Edits to a minibinder against a helicase associated domain

The target was a helicase associated domain-containing protein from Streptomycetaceae.

Target sequence: MTWQRAYHSTRHHAEAGSALVDLPRSYVAEDGQRLGEWVHTQRKRLARLHPDQQGLVADLGLHSSGLRTTAAASTTREQAFQRGLAAARAFLEREGHLDVPQRHIEDFEGQPVRLGQWLANTRRRRVTLSPDRRAALETIGL

Starting binder: MSEVERYKAEIRAEFERALRLYRFAVQNEGYKNAEYGRLSYREVLDIVAEYFNAGLLSEADFDELMRFGREELRRVKAEIEAAAQ

Predicted complex (target, then binder):
Amino acid sequence: MTWQRAYHSTRHHAEAGSALVDLPRSYVAEDGQRLGEWVHTQRKRLARLHPDQQGLVADLGLHSSGLRTTAAASTTREQAFQRGLAAARAFLEREGHLDVPQRHIEDFEGQPVRLGQWLANTRRRRVTLSPDRRAALETIGL
Amino acid sequence: MSEVERYKAEIRAEFERALRLYRFAVQNEGYKNAEYGRLSYREVLDIVAEYFNAGLLSEADFDELMRFGREELRRVKAEIEAAAQ
Repeated sequence: MTWQRAYHSTRHHAEAGSALVDLPRSYVAEDGQRLGEWVHTQRKRLARLHPDQQGLVADLGLHSSGLRTTAAASTTREQAFQRGLAAARAFLEREGHLDVPQRHIEDFEGQPVRLGQWLANTRRRRVTLSPDRRAALETIGL
Repeated sequence: MSEVERYKAEIRAEFERALRLYRFAVQNEGYKNAEYGRLSYREVLDIVAEYFNAGLLSEADFDELMRFGREELRRVKAEIEAAAQ
């Protein structure tokens, strides 16, 4: 397990809303990575880490209940997702299907939503979406 | 700070973070093994596209952020090359 992989996985775990301060040392991710031990080691070795590692670990919020900047970014990402989803729902209700041309722009609440692109990107990334987002997509047949 | 300025600041910070991971990985874990640094950069591109497609960014702001990401990548690659000499 490389340092870059463990960092990437840990950041995704934190971005999902789980506080790293509460992460058990015994925690093992679904892919078998021992992230609990990794986080503990970074805390103990913080002052001895490479400067780039120190900066990266600082952004994880190892000693807080969550990432403050990630919380703000999470709100914005949720807003973007919900606008795309709402535009998709409006198209579905009007047209009866979601075979949206890739260049289609949906005028939603007076703002252009690039719905064709939004759908293409969302379908491509579906497996990486949160369970709540995947459930929301299922409500419109995606 | 306006909402758009907040979005742009968040995205710039995400690019900088992804590229810090990329630089570390190339210099300490090997260039051919920097896949998670490259993945992190690509994930930021996906975030920018999602915001743009959802109507949160103008075309000008989208182009500006994409240019920022490319310029940051170019700068980090140059730093890596200089350190290797």

All structures and effects on binding described here came from prediction, not from laboratory measurement.

With F24N+E29Q+N53F in place, predicted binding stayed about level. Binder Phe24 had rested against target Trp3, His50, Asp52 and Gln53, whereas the smaller Asn24 hydrogen-bonded to Gln4 and Gln53. Binder Gln29 lost the hydrogen bonds that glutamate had made to the target's Trp3 and Gln4. In the binder's second helix, Phe53 kept the backbone hydrogen bond to target Arg114 and also reached Asn121. Gains and losses may have cancelled, and the starting design remained the incumbent.

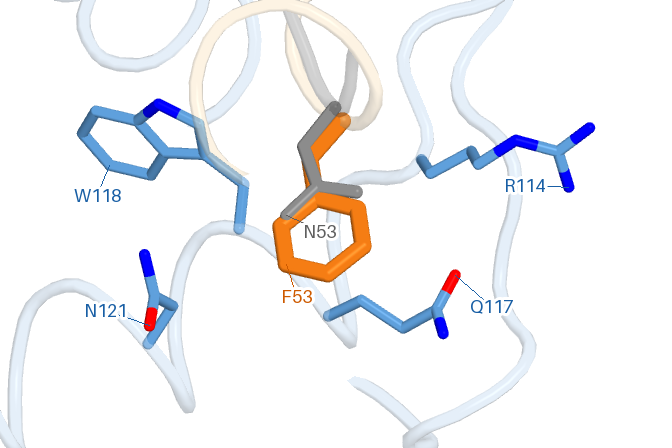
N53F beside target Arg114, Gln117, Trp118 and Asn121, with the old side chain gray, the new one orange and the target's residues blue. In every panel, a dashed line is a polar contact in that particular model; a bond that most other predictions lack is treated as absent in the text.

Against the incumbent, the E29D+L39I+Y51K variant lost on predicted affinity. The shorter binder Asp29 held only target Gln4, while Ile39 touched target His8 as leucine had. Binder Tyr51 had lain across target Thr76, Arg77 and Ala80, but Lys51 engaged only Thr76. Trading a broad ring for a positive chain near an arginine could have been costly, though the edits were not separated.

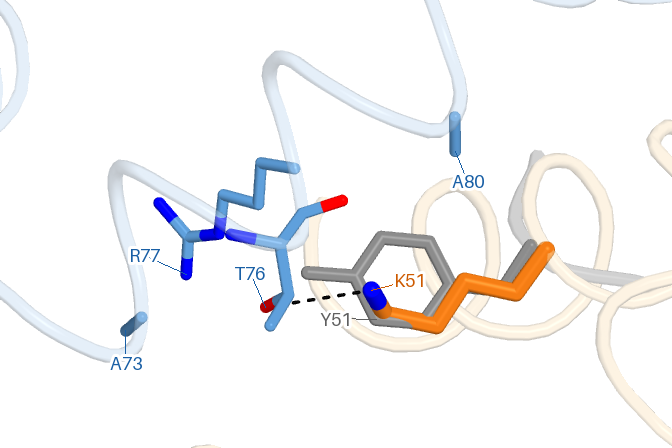
Y51K with target Ala73, Thr76, Arg77 and Ala80.

The prediction was that E29Y left binding essentially unchanged. Near the end of the binder's first helix, Tyr29 gave up glutamate's hydrogen bonds to target Trp3 and Gln4. It instead leaned on target Met1 and Gln4 and hydrogen-bonded to the Met1 backbone. This looked like an even exchange, and the edit was not kept.

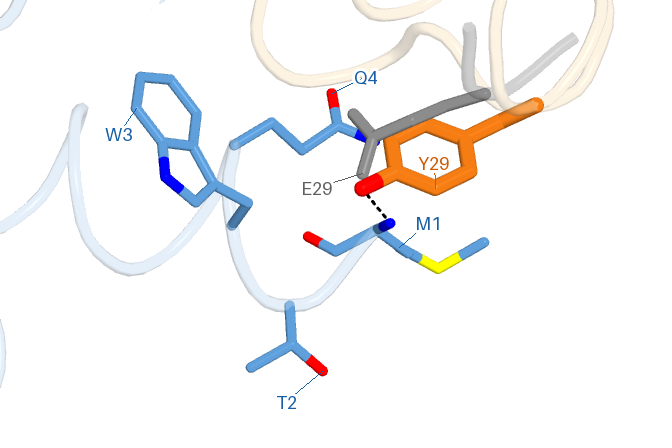
E29Y with target Met1, Thr2, Trp3 and Gln4.

The binder bearing F24R+I47V+L56F was predicted to engage the target less tightly than the incumbent did. Binder Arg24 found no stable partner where phenylalanine had covered the patch around target Trp3. Val47 still touched target Arg77, and the binder's loop residue Phe56 spread from target Ala80 to Thr76, Gln79 and Arg83. The binder also shifted, and its Glu14 lost a salt bridge to target Arg11. More contact in one loop apparently did not offset the losses elsewhere.

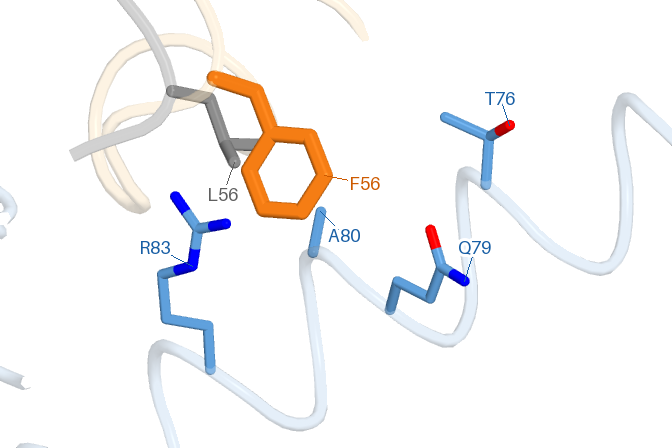
L56F with target Thr76, Gln79, Ala80 and Arg83.

After E29F, the binder was expected to bind more loosely. Its Phe29 only grazed target Met1 and Gln4, and the backbone of binder Glu35, Tyr36 and Gly37 lost its hydrogen bonds to Gln4. Since tyrosine had been tolerated, the missing hydroxyl may have mattered at this polar end of the target.

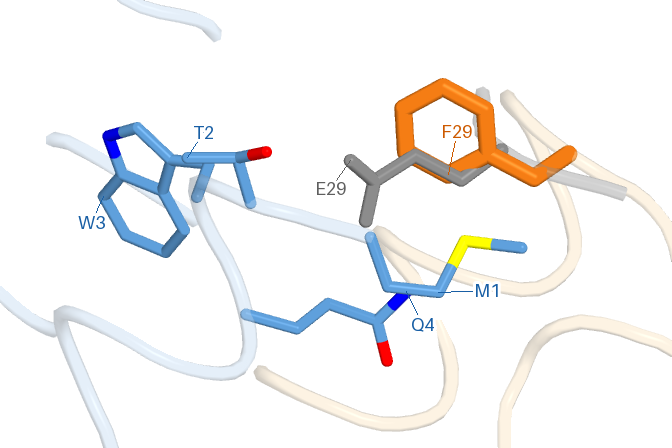
E29F with target Met1, Thr2, Trp3 and Gln4.

With E10K in place, predicted binding fell. Binder Lys10 touched target Ala73 just as glutamate had, but binder Glu14, a helical turn away, lost its salt bridge to target Arg77. Reversing the charge probably made this stretch of the first helix a poorer match for the arginine. The starting design still stood.

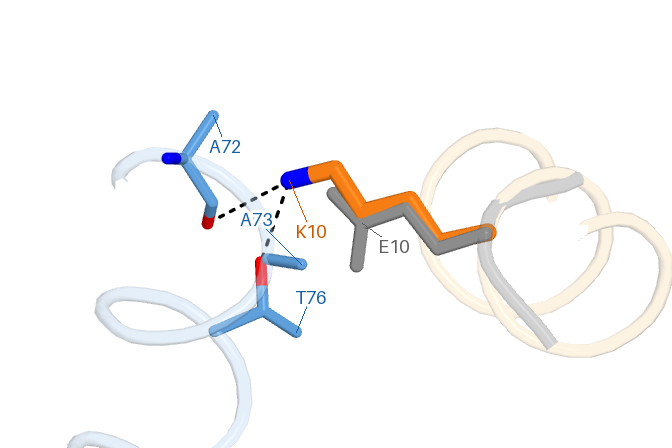
E10K with target Ala72, Ala73 and Thr76.

Against the incumbent, the L21M+R23F+S40N variant lost heavily on predicted affinity. Binder Met21 kept leucine's partners, target Trp3, Gln4, Tyr7 and Leu56, and Asn40 gained a hydrogen bond to target His8. Binder Phe23, however, could not replace arginine's salt bridge to target Asp52, and the neighbouring Arg20 and Phe24 also lost packing. The missing charge pair was a plausible cause, but it was not tested alone.

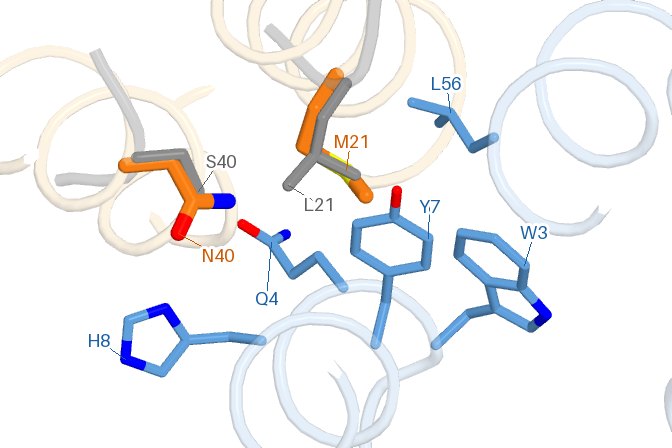
L21M and S40N with target Trp3, Gln4, Tyr7, His8 and Leu56.

The prediction was that F24W+I47R+F52L strengthened binding. Binder Trp24 offered a larger ring to the same target residues, Trp3, His50, Asp52 and Gln53, and nearby Arg20 gained a hydrogen bond to the backbone of target Pro51. Binder Arg47 lay against target Arg77 despite their like charges. Leu52 lost a backbone hydrogen bond to target Arg114 but still touched it, now joined by binder Glu59. Fuller coverage by tryptophan may have helped, though no single edit could be credited. All three were carried forward in the new incumbent.

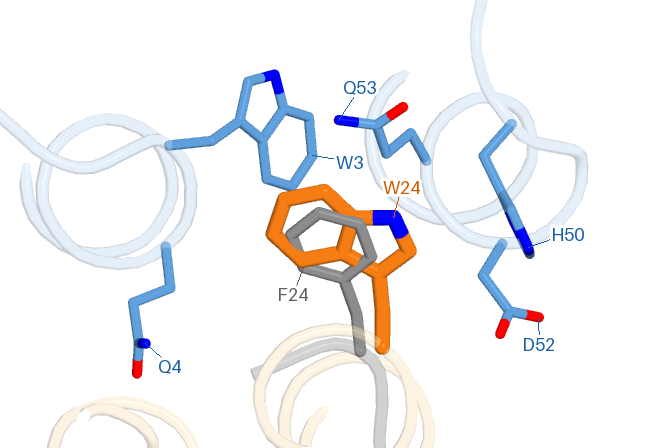
F24W with target Trp3, Gln4, His50, Asp52 and Gln53.

The binder bearing W24N+E43S+G55F was predicted to engage the target far less tightly than the incumbent did, and could not be placed on it reliably. The edits removed the ring at binder position 24 and the glutamate that hydrogen-bonded to target His8 and His12. They also put bulk at a loop glycine near target Arg83 and Pro112. Lost contacts or crowding could each have contributed.

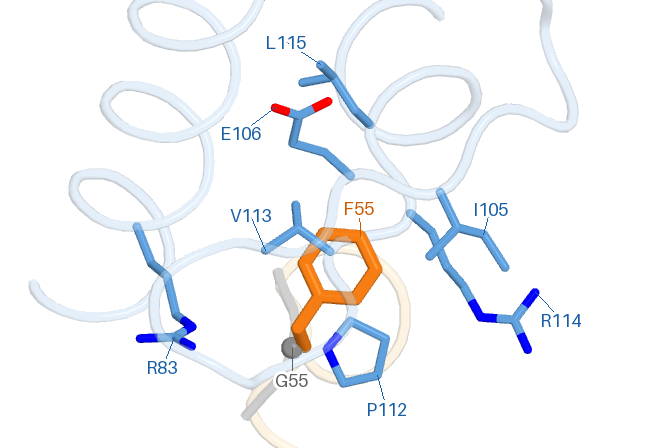
G55F laid onto the incumbent's pose, with target Arg83, Pro112, Val113 and Arg114 among the surrounding residues.

After Y7Q+A25Q+A34R, the binder was expected to bind much more loosely. Its Gln7 still touched target Thr76 but lacked tyrosine's hydrogen bond to Gln79, and binder Arg6 and Glu10 lost theirs to Thr76. Binder Gln25 stayed against target Gln4, while Arg34 made no lasting contact. The tyrosine may have steadied the start of the first helix, although the other edits could have shared the blame.

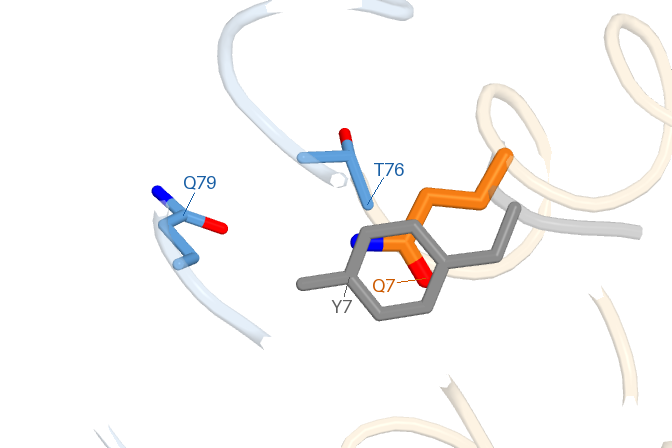
Y7Q with target Thr76 and Gln79.

With N53I+A54E+E59D in place, predicted binding fell sharply. Binder Ile53 touched target Gln117 and Trp118 but lost the backbone hydrogen bond to Arg114. Binder Glu54 brought a charge against target Ala80 and Trp118, where a small alanine had met Ala80. Asp59 kept the salt bridge to target Arg114 without the packing. A looser hold on that arginine and a poorly accommodated charge were both possible explanations.

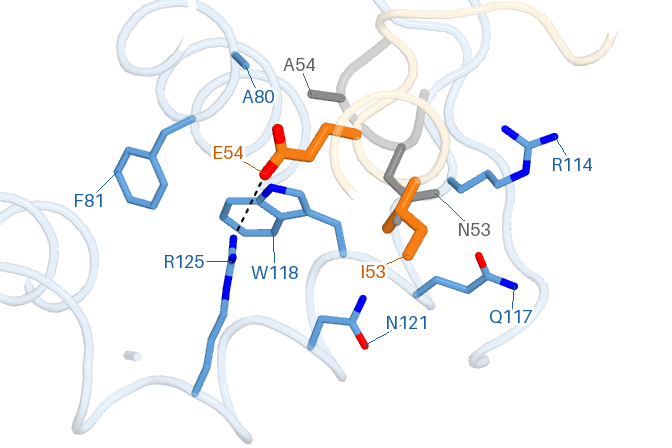
N53I and A54E with target residues including Ala80, Arg114, Gln117 and Trp118.

Against the incumbent, the Y36H+R47D+E50M variant roughly tied on predicted affinity. Binder His36 preserved tyrosine's contacts with target Gln4, Arg5 and His8. Asp47 replaced a like-charge pairing with salt bridges to target Arg77 and Arg125. Met50 gave up its own bridge to Arg125 and touched target Ala80, while binder Asp46 picked up a bridge to Arg125. The charge pairs seemed to have been redistributed without net benefit, and the edits were dropped.

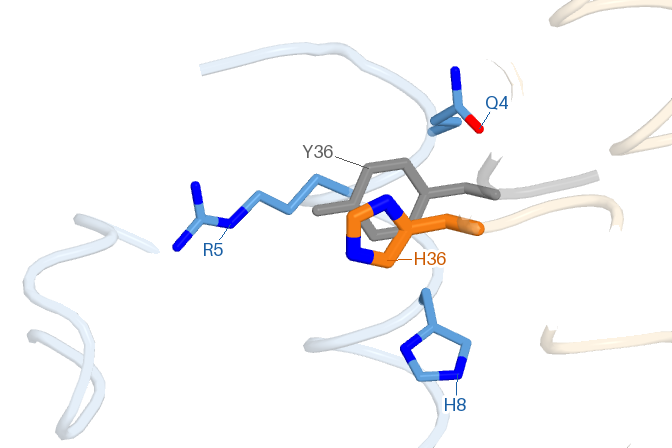
Y36H with target Gln4, Arg5 and His8.

The prediction was that Y7S+W24N+A34D greatly weakened binding, with no dependable bound arrangement emerging. The binder's first helix lost both the ring against target Thr76 and the ring against Trp3, while its position 34 had scarcely touched the target. Asn24 had been tolerated in the very first variant, so the accompanying edits or the changed background probably mattered too.

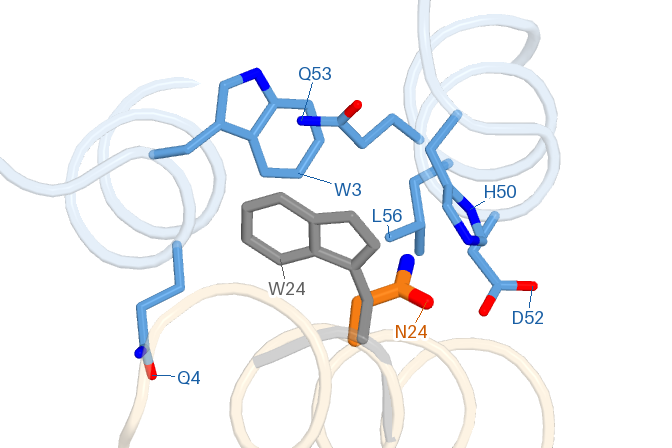
W24N laid onto the incumbent's pose, with target Trp3, Gln4, His50, Asp52, Gln53 and Leu56.

The binder bearing R20E+E50V+E59L was predicted to engage the target far less tightly than the incumbent did, and again had no trustworthy placement. The original binder residues had formed salt bridges to target Asp52, Arg125 and Arg114, respectively. All were removed together, and Glu20 would have faced the like charge of Asp52. Poorer charge matching across the interface was a reasonable inference.

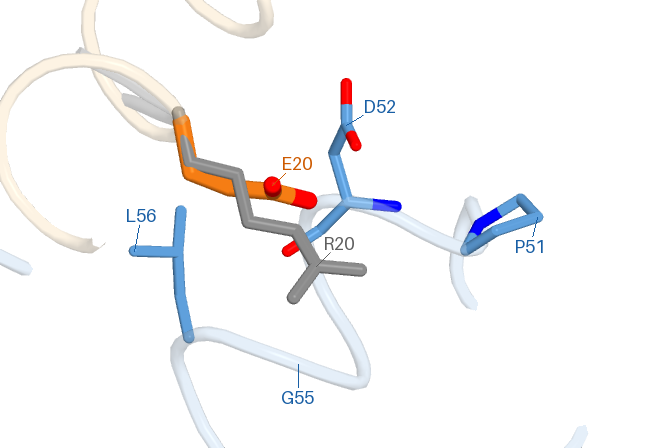
R20E laid onto the incumbent's pose, with target Pro51, Asp52, Gly55 and Leu56.

After R47Q, the binder was expected to bind about as before. Its Gln47 stayed against target Arg77 and replaced the like-charge contact with a hydrogen bond. This single edit suggested that arginine here was not needed for the earlier gain, but it offered no advantage, so Arg47 stayed.

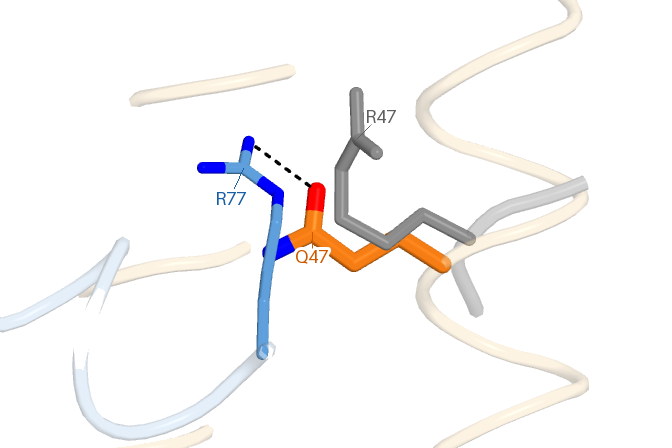
R47Q with target Arg77.

With N28W in place, predicted binding stayed level. Binder Asn28 had only brushed target His50, whereas tryptophan packed and hydrogen-bonded there, and binder Ala25 lost contact with target Gln4. Added contact at this edge of the interface seemed to bring little, and the edit was not adopted.

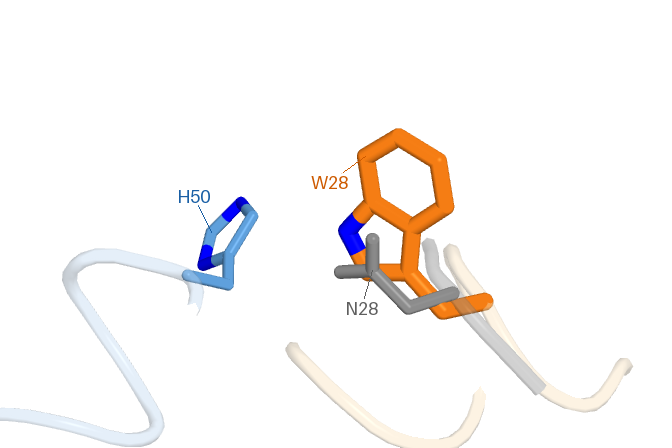
N28W with target His50.

Against the incumbent, the R20M variant about tied on predicted affinity and was not kept. Binder Met20 lost the salt bridge to target Asp52 and the hydrogen bond to the Pro51 backbone, but lay along Asp52, Gly55 and Leu56. A long neutral chain therefore seemed sufficient. The earlier loss involving Glu20 may thus have reflected repulsion or its companion edits more than the absence of arginine.

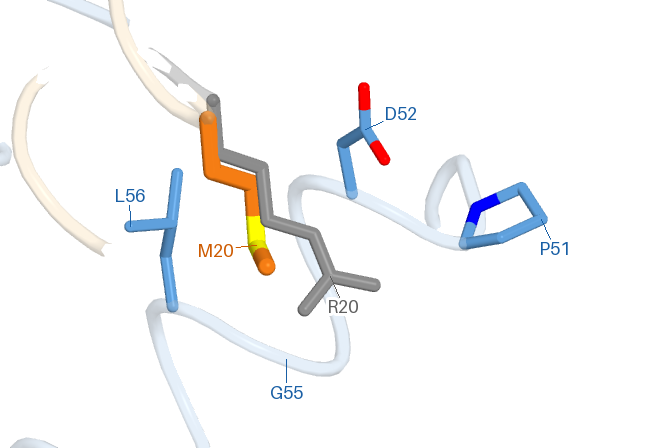
R20M with target Pro51, Asp52, Gly55 and Leu56.

The prediction was that E29Y, now made alongside F24W+I47R+F52L, strengthened binding. Binder Tyr29 rested on target Gln4, giving up glutamate's contact with Thr2 and its hydrogen bonds to Trp3 and Gln4. The backbone of binder Glu35 and Gly37 also let go of Gln4, so the contacts did not explain the gain. The same edit had been neutral in the starting design, which suggested that its value depended on the background. It was carried forward.

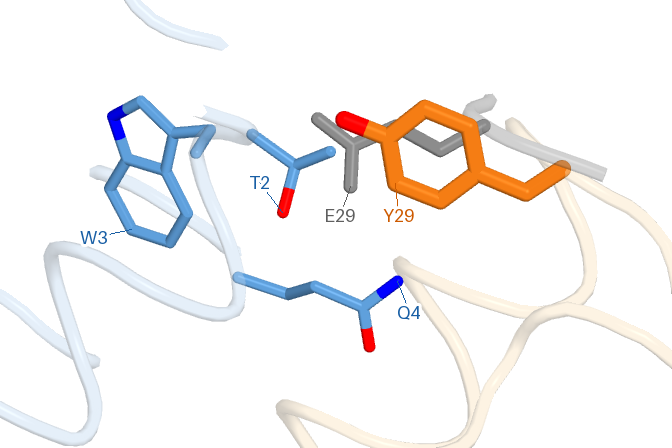
E29Y with target Thr2, Trp3 and Gln4.

The best design overall was therefore F24W+E29Y+I47R+F52L. It had a confidently modelled interface and was predicted to bind far better than the starting design.

Final binder: MSEVERYKAEIRAEFERALRLYRWAVQNYGYKNAEYGRLSYREVLDRVAEYLNAGLLSEADFDELMRFGREELRRVKAEIEAAAQ

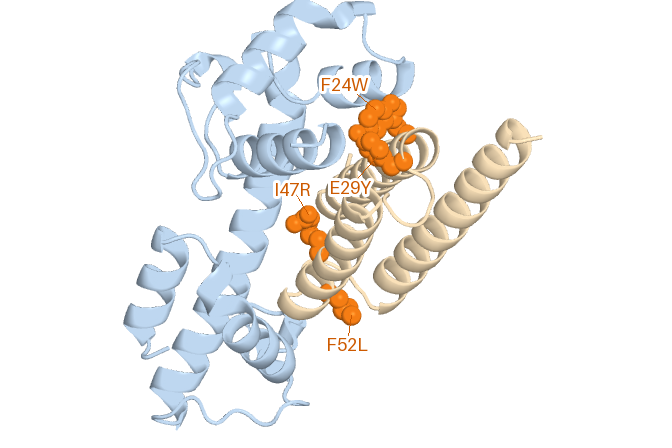
The whole final complex, with the target pale blue, the binder pale orange and the side chains that differ from the start as orange spheres.

Taken together, the predictions favored a binder whose first helix carried a large aromatic at position 24 against target Trp3 and His50, and tyrosine at 7 against Thr76 and Gln79. Near target Asp52 they favored arginine at binder position 23 and a long, non-acidic chain at 20. Position 10 did better with glutamate than lysine, and position 29 did best with tyrosine in the final background.

Along the rest of the binder, the favored design kept Glu43 against target His8 and His12, Tyr51 across Thr76, Arg77 and Ala80, and small residues at 54 and 55. It held target Arg114 through the backbone of position 53 and through Glu59, and offered an acidic partner to Arg125. Positions 28, 36 and 47 appeared more forgiving. The predictions argued against phenylalanine at 29, reversing charges near target Asp52 or Arg77, and removing several rings or salt bridges at once. Most of these preferences came from combined edits and were less certain than those tested singly.